Minibinder design against a Prevotella leucine-rich repeat protein

Target sequence: METIDNGAFACSRIEQINIPSHIKTIGLSAFRNTGLKSLVIEKSDDDSEKCMICRQAFKHCMQLKKVYLSKNVCLNDDTVFSDCPVLKTIEFDNPEVACK

Starting binder, 88 residues: NNNKPLSKKQVKIIEKIVKLLRELIDMPADQRQKLLARVIKLHGKVGDKVVDDVDKVIDGVMNAKSKKEMLKAHKKYSKRLKRKVKNQ

In silico complex, binder last:
């Protein structure tokens, strides 16, 4: 599976998710209005792997505070994290954190 | 892509979203979550041409501070959406 479909987890009560590095697409509103507190998109050993996060994928994640993205993540536009009022940090691929 | 006209199926989905949001307004606030989840899943199926216009109806209802304001937002944004759908 390389795609998380549009709206796939919308309004679910999940609080944390690690998205594997082989996922190439996170669809429109896939995690909109979820209970997510943190999000990790896992590092890939293959620097050519890319993950496109589509519009509104994490819109209205009211408790989302921390986001860790691998370096090859592409955000489709500025709506990916719209209306995330407590989002404080978006970290990209930090080898020092991962190695410790 | 966004260049294609809306299909009959997409139009029916848009109409259903508008109807479900109207029904949601009449529900007690603590009972809205399941119906809202259904609306958001349907929103993922309307296609890129109107996704932002549909989102305005959803956000207008969700962000309103009273039932009166919900009804006002629903009427306003649903009317705009219906015009855009008709012009396809």
């Amino acid at each position: 599976m390389e795609t998380i479909d549009n709206g796939a987890f919308a309004c679910s009560r999940i609080e944390q998710i690690n998205i594997p590095s082989h996922i190439k697409t996170i669809g429109l509103s896939a995690f909109r209005n979820t209970g997510l507190k943190s999000l990790v998109i896992e590092k890939s050993d293959d620097d050519s792997e890319k993950c496109m996060i589509c519009r509104q994928a994490f819109k209205h994640c009211m408790q989302l505070k921390k986001v860790y993205l691998s370096k090859n993540v592409c955000l489709n536009d500025d709506t990916v994290f719209s209306d995330c009022p407590v989002l404080k940090t978006i970290e990209f691929d930090n080898p020092e954190v991962a190695c410790k | 892509n966004n260049n294609k006209p809306l299909s009959k199926k997409q139009v029916k989905i848009i109409e259903k979203i508008v109807k479900l949001l109207r029904e949601l307004i009449d529900m007690p606030a603590d009972q809205r979550q399941k119906l809202l989840a259904r609306v958001i899943k349907l929103h993922g199926k309307v296609g890129d041409k109107v996704v932002d216009d549909v989102d305005k109806v959803i956000d207008g209802v969700m962000n309103a501070k009273s039932k009166k304001e919900m009804l006002k937002a629903h009427k306003k944004y649903s009317k705009r959406l219906k015009r855009k759908v008709k012009n396809q």

The site lies in the target's loops. From binder helix 2, Leu36 and Ala37 rest on target Cys11, Ile40 lies against target Ala10 and Arg32, and the Gly44 backbone hydrogen-bonds to target Asn6. Binder Asp48, in a loop, and Asp52, on helix 3, form salt bridges with target Arg55. Further along helix 3, Asp55 and Asp59 each pair with target Arg32 and Lys59.

All structures and effects on binding here come from computation, not experiment. Each step makes swaps in the reference, the best binder so far, and is compared with it.

Step 1. L36I+D52N+D55A comes out far behind in the prediction. No reliable pose emerges, so the new contacts are unknown. Asn52 and Ala55 remove two charges that paired with target Arg55, Arg32 and Lys59, a plausible cause, although the reshaped side chain at target Cys11 may contribute.

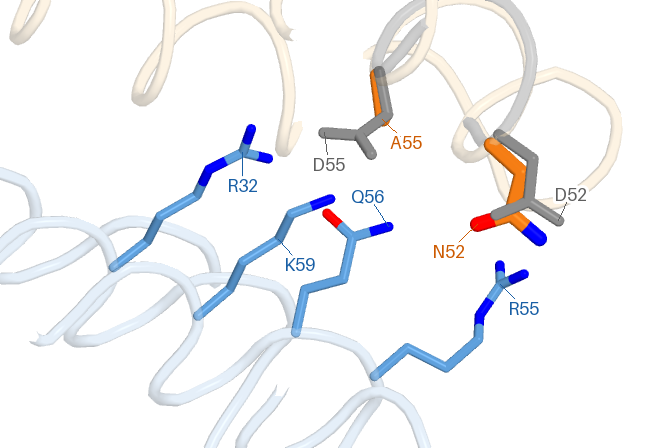
D55A and D52N laid onto the reference pose near target Arg32, Arg55 and Lys59, with old side chains gray, new ones orange and target residues blue. The close-ups each come from a single predicted structure, whose polar contacts are dashed; the discussion ignores those that don't recur across predictions.

Step 2. L36T+A37M ranks worse, and its placement on the target is uncertain. Both original residues touch target Cys11. Threonine offers less nonpolar surface than leucine and methionine needs more room than alanine, so either could spoil that fit.

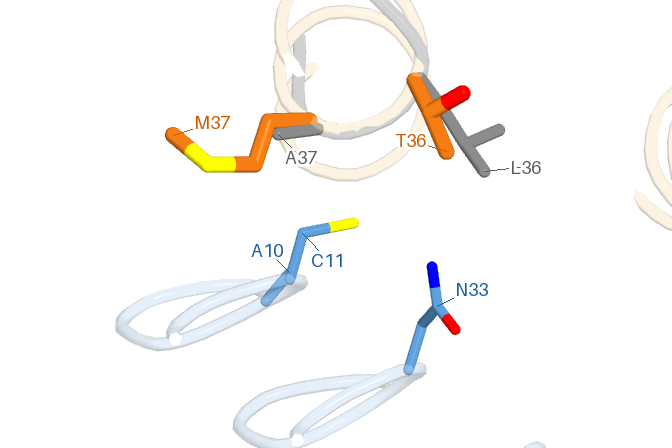
A37M and L36T laid onto the reference pose beside target Ala10, Cys11 and Asn33.

Step 3. N63K+K82L is a far better predicted binder and becomes the reference. On helix 3, Asn63 only grazes target His60, whereas the longer, positive Lys63 makes a salt bridge with target Asp83. Binder Asp55 also gains contact with target Gln56. Position 82, on helix 4, has no lasting target contact before or after. The new bridge is the likelier explanation, but the swaps are not tested apart.

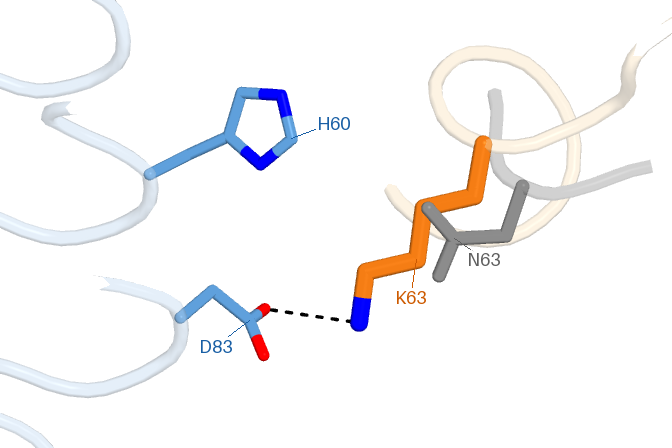
N63K with target His60 and Asp83.

Step 4. Q10E+H43Q ranks about level with the reference, which stays. Binder position 10, on helix 1, remains off the interface. On helix 2, Gln43 leans on target Leu28 as His43 does, suggesting that this contact does not need a ring.

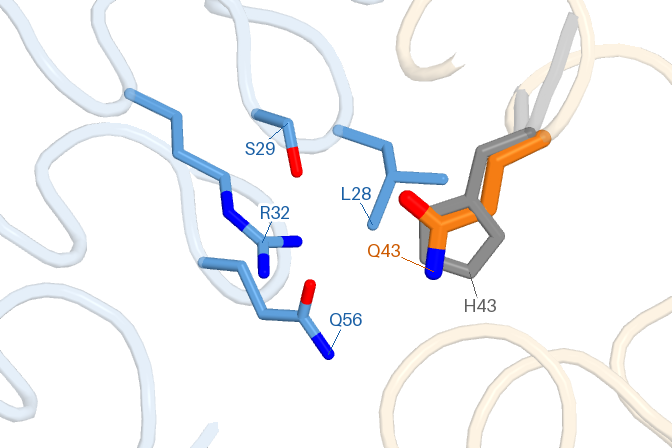
H43Q near target Leu28, Ser29, Arg32 and Gln56.

Step 5. V39I+H43Q scores below the reference. Gln43 again meets target Leu28, and position 39 on helix 2 makes no stable target contact as either residue. However, binder Ala37 loses target Cys11, and binder Met62 loses target Asn33 and His60. Given step 4, the larger Ile39 is the suspect, perhaps acting through the binder's own packing.

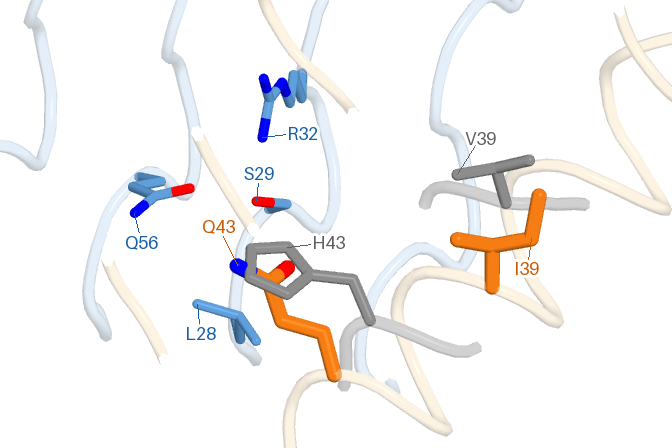
H43Q and V39I with target Leu28, Ser29, Arg32 and Gln56.

Step 6. Q33L+H43Q leaves predicted binding about unchanged and is not kept. Binder Gln33, on helix 2, touches target Cys11 and hydrogen-bonds to target Asn33; leucine keeps only the packing. Gln43 adds a hydrogen bond to target Arg32, and binder Lys63 reaches target His60, so gains and losses may cancel.

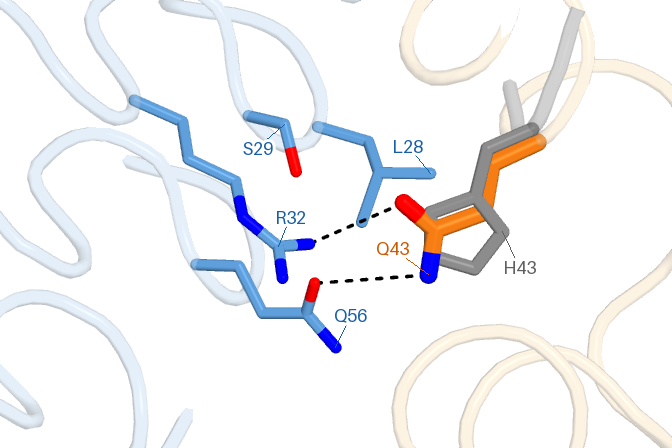
H43Q beside target Leu28 and Arg32.

Step 7. With K19E+Q33L+V50F, the prediction is roughly a tie, and the reference stands. Binder positions 19 (helix 1) and 50 (a loop) stay clear of the target. Leu33 again holds target Cys11 without bonding to target Asn33, so that hydrogen bond appears dispensable here.

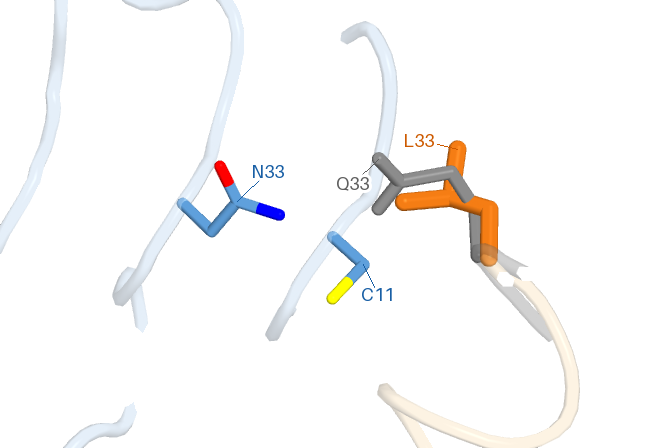
Q33L with target Cys11 and Asn33.

Step 8. G44N+D52Q is expected to hurt badly, and no dependable complex is obtained. Gly44 brings its backbone up to target Asn6, an approach that a side chain could obstruct. Gln52 can donate and accept hydrogen bonds but cannot replace the salt bridge to target Arg55. Either swap could be responsible.

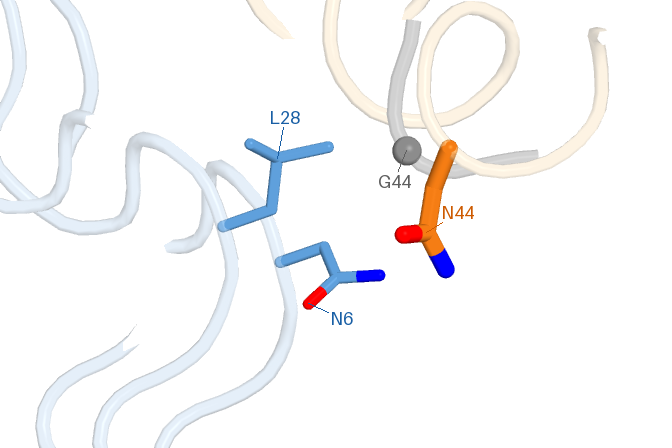
G44N near target Asn6 and Leu28.

Step 9. Q33V+K41Y+D59Y ranks far worse, with the pose unresolved. Valine cannot make Gln33's hydrogen bond, and Tyr41 puts a bulky ring where helix 2 lies on target Gly7 and Ala8. Tyr59 removes a charge uncomfortably near target Asp83, but also gives up the bridges to target Arg32 and Lys59, which may matter more.

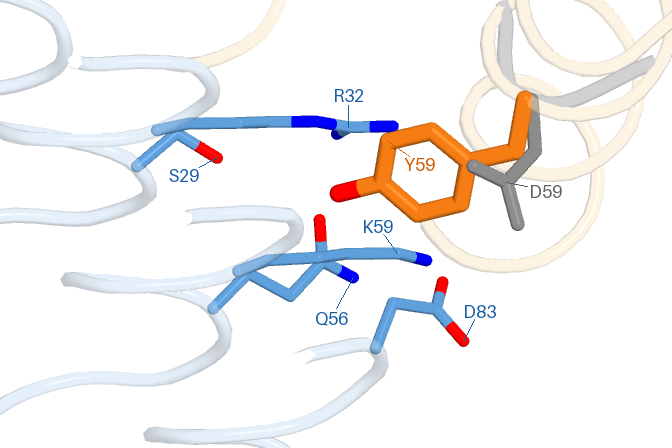
D59Y laid onto the reference pose among target Arg32, Lys59 and Asp83.

Step 10. Q10E+I17V+V50F comes out far ahead in the prediction and is carried forward as the reference. None of these residues holds a target contact before or after. Elsewhere, binder Ile58 settles against target Arg32, and binder Lys63 nears the like-charged target Lys59. Binder Gln33, His43 and Met62 lose their packing on target Cys11, Leu28 and Asn33, respectively. These shifts do not explain the gain. Q10E and V50F each appeared in level steps, which hints at I17V in helix 1, or at the combination.

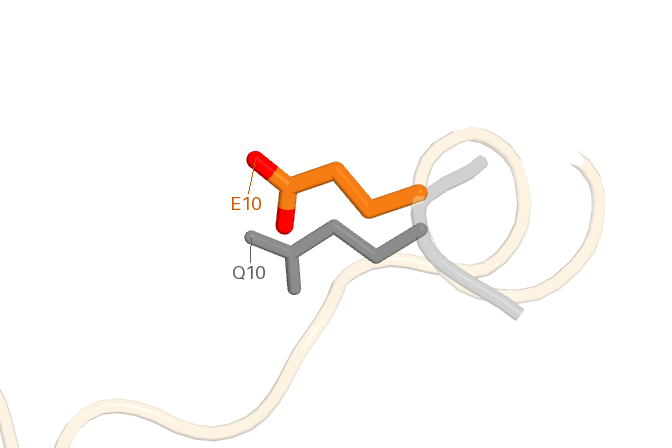
Q10E, with no target residue close enough to be drawn.

Step 11. I40L+D52T is a much poorer predicted binder. Leu40 still lies on target Ala10 and Arg32, but the short, neutral Thr52 no longer engages target Arg55. Binder Lys41 also loses target Ala8, and Ile58 loses target Arg32, while binder Gln33 and Met62 regain some packing. The missing salt bridge is a likely cause, consistent with steps 1 and 8, though Leu40 may share the blame.

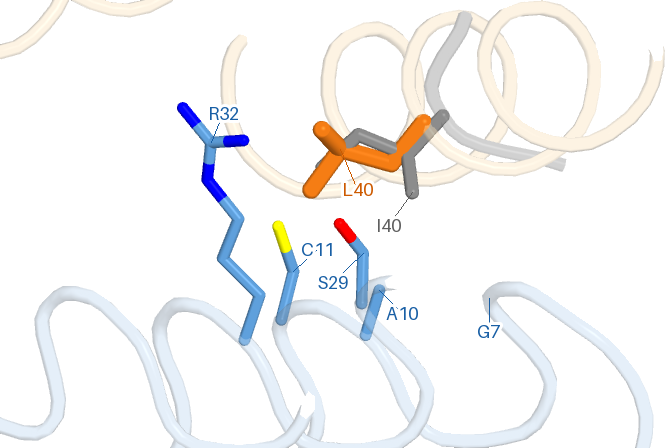
I40L with target Ala10, Cys11 and Arg32.

Step 12. V18I+Q33L+V39I falls behind in the prediction. Leu33 trades the hydrogen bond to target Asn33 for contact with target Cys11, and binder Ile58 comes off target Arg32. Neither new isoleucine engages the target. Q33L was tolerated in the previous reference, while V39I again accompanies a decline, so extra bulk within the binder may be responsible.

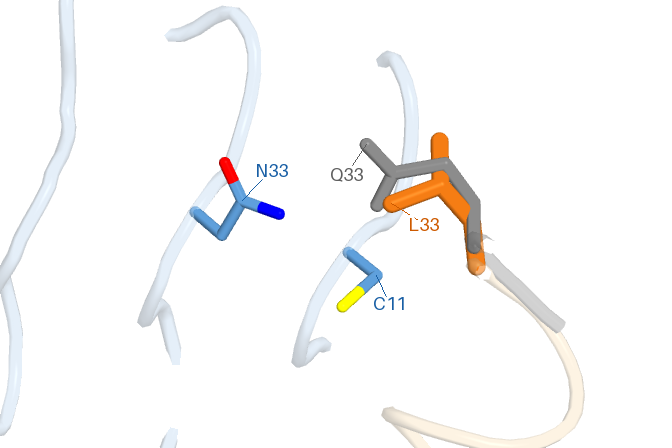
Q33L next to target Cys11 and Asn33.

Step 13. A37E+D48T+D55E scores far below the reference and cannot be placed with confidence. Glu37 brings a large charged group to the nonpolar contact with target Cys11. Thr48 replaces an aspartate that now only brushes target Leu28 and Arg55. Glu55 keeps its charge, but its extra length may misalign the bridges to target Arg32 and Lys59.

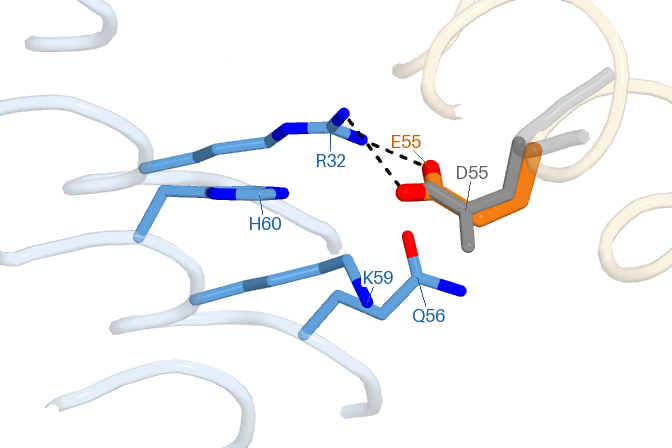
D55E with target Arg32, Gln56, Lys59 and His60.

Step 14. L36V+V51Q ranks much worse. Val36 still touches target Cys11, but polar Gln51 loses the packing that Val51, on helix 3, makes against target Leu28 and Arg55. The binder shifts: Ile40 moves from target Ala10 toward Leu28 and Ser29, Ala37 leaves target Cys11, and Gln33 exchanges target Asn33 for the backbone of target Ala8. The original pair may help hold the binder in register.

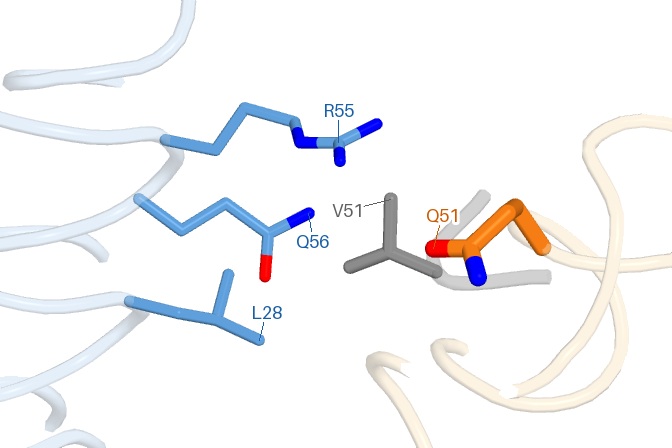
V51Q near target Leu28, Arg55 and Gln56.

Step 15. Q33N+K41R+I58M makes little difference to predicted binding and is set aside. Binder Asn33 keeps the hydrogen bond to target Asn33 and adds contact with target Cys11. Arg41 touches target Gly7 but no longer Ala8, and Met58 only skims target Arg32. Binder Lys63 moves away from target Lys59, so small gains may offset small losses.

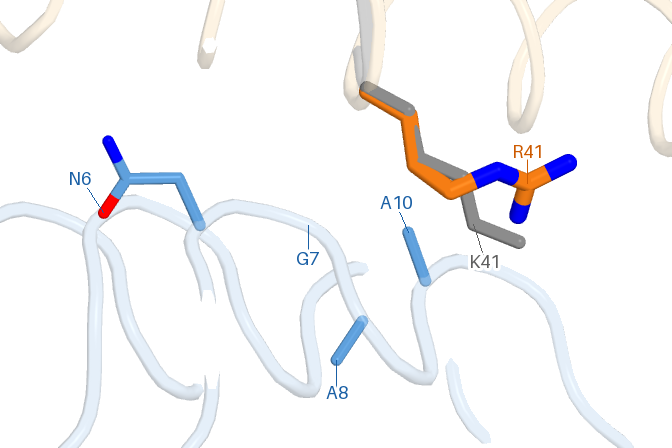
K41R with target Asn6, Gly7, Ala8 and Ala10.

Step 16. V51L+I58L is expected to hurt considerably. Both leucines keep their predecessors' partners: target Leu28 and Arg55 for position 51, and target Arg32 for position 58. Binder Met62 gains target Asn33 and His60, while binder Lys41 loses target Ala8 and Asp55 loses target Gln56. The contacts hardly account for so large a drop; side-chain shape on helix 3 may matter.

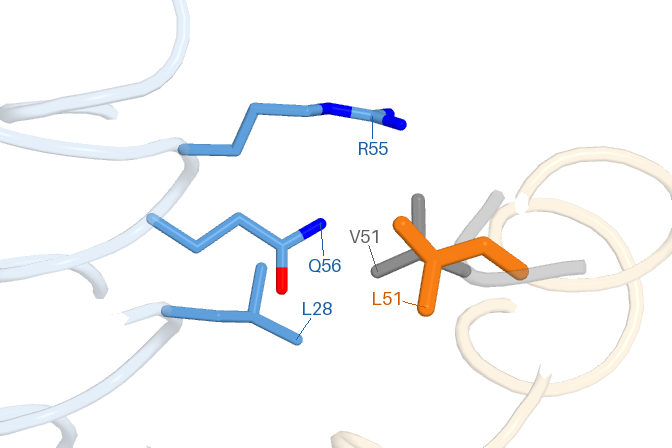
V51L against target Leu28, Arg55 and Gln56.

Step 17. A37L+I40L+K41Y comes out far behind in the prediction, without a trustworthy pose. All three alter the face of helix 2 that covers target Gly7, Ala8, Ala10 and Cys11. These small residues allow a close approach, which the added bulk at 37 and 41 probably hinders.

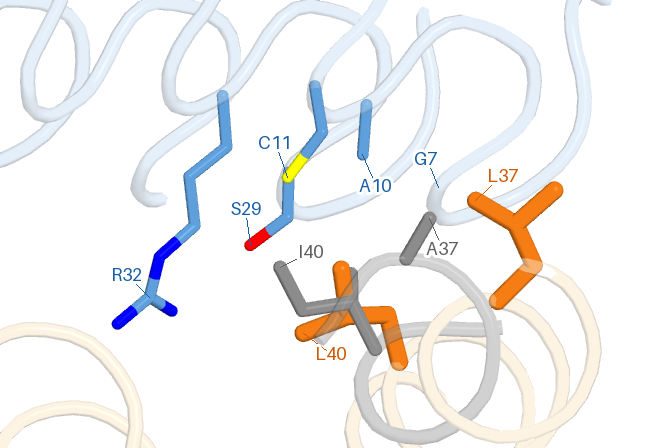
I40L and A37L with target Gly7, Ala10, Cys11 and Arg32.

The best design is the reference from step 10, carrying Q10E+I17V+V50F+N63K+K82L. It ranks far better than the start, and its predicted interface is confident.

Final binder: NNNKPLSKKEVKIIEKVVKLLRELIDMPADQRQKLLARVIKLHGKVGDKFVDDVDKVIDGVMKAKSKKEMLKAHKKYSKRLLRKVKNQ

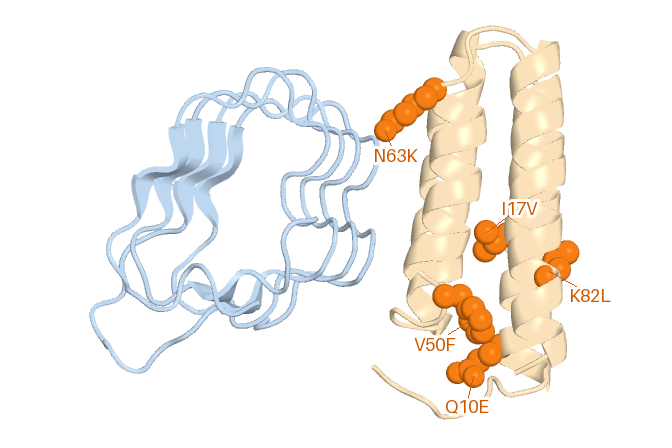
The final complex, with the target pale blue, the binder pale orange and side chains that differ from the start as orange spheres.

For this target, the predictions favor charge matching along binder helix 3: Asp52 for target Arg55, Asp55 and Asp59 for target Arg32 and Lys59, and Lys63 for target Asp83. Compact nonpolar residues accompany them, with Val51 on target Leu28 and Arg55 and Ile58 on target Arg32. On helix 2 they favor a close fit: Leu36 and a small Ala37 at target Cys11, Ile40 at target Ala10 and Arg32, flexible Lys41 over target Gly7 and Ala8, and Gly44 beside target Asn6.

Binder positions 33 and 43 appear more tolerant, and residues off the interface can matter too. Since the swaps come in groups, individual preferences remain inferences. The predictions argue against neutralizing the helix 3 aspartates, enlarging positions 37, 39 or 44, placing tyrosine at 41, or assuming that similar nonpolar residues are interchangeable at 36, 40 and 51.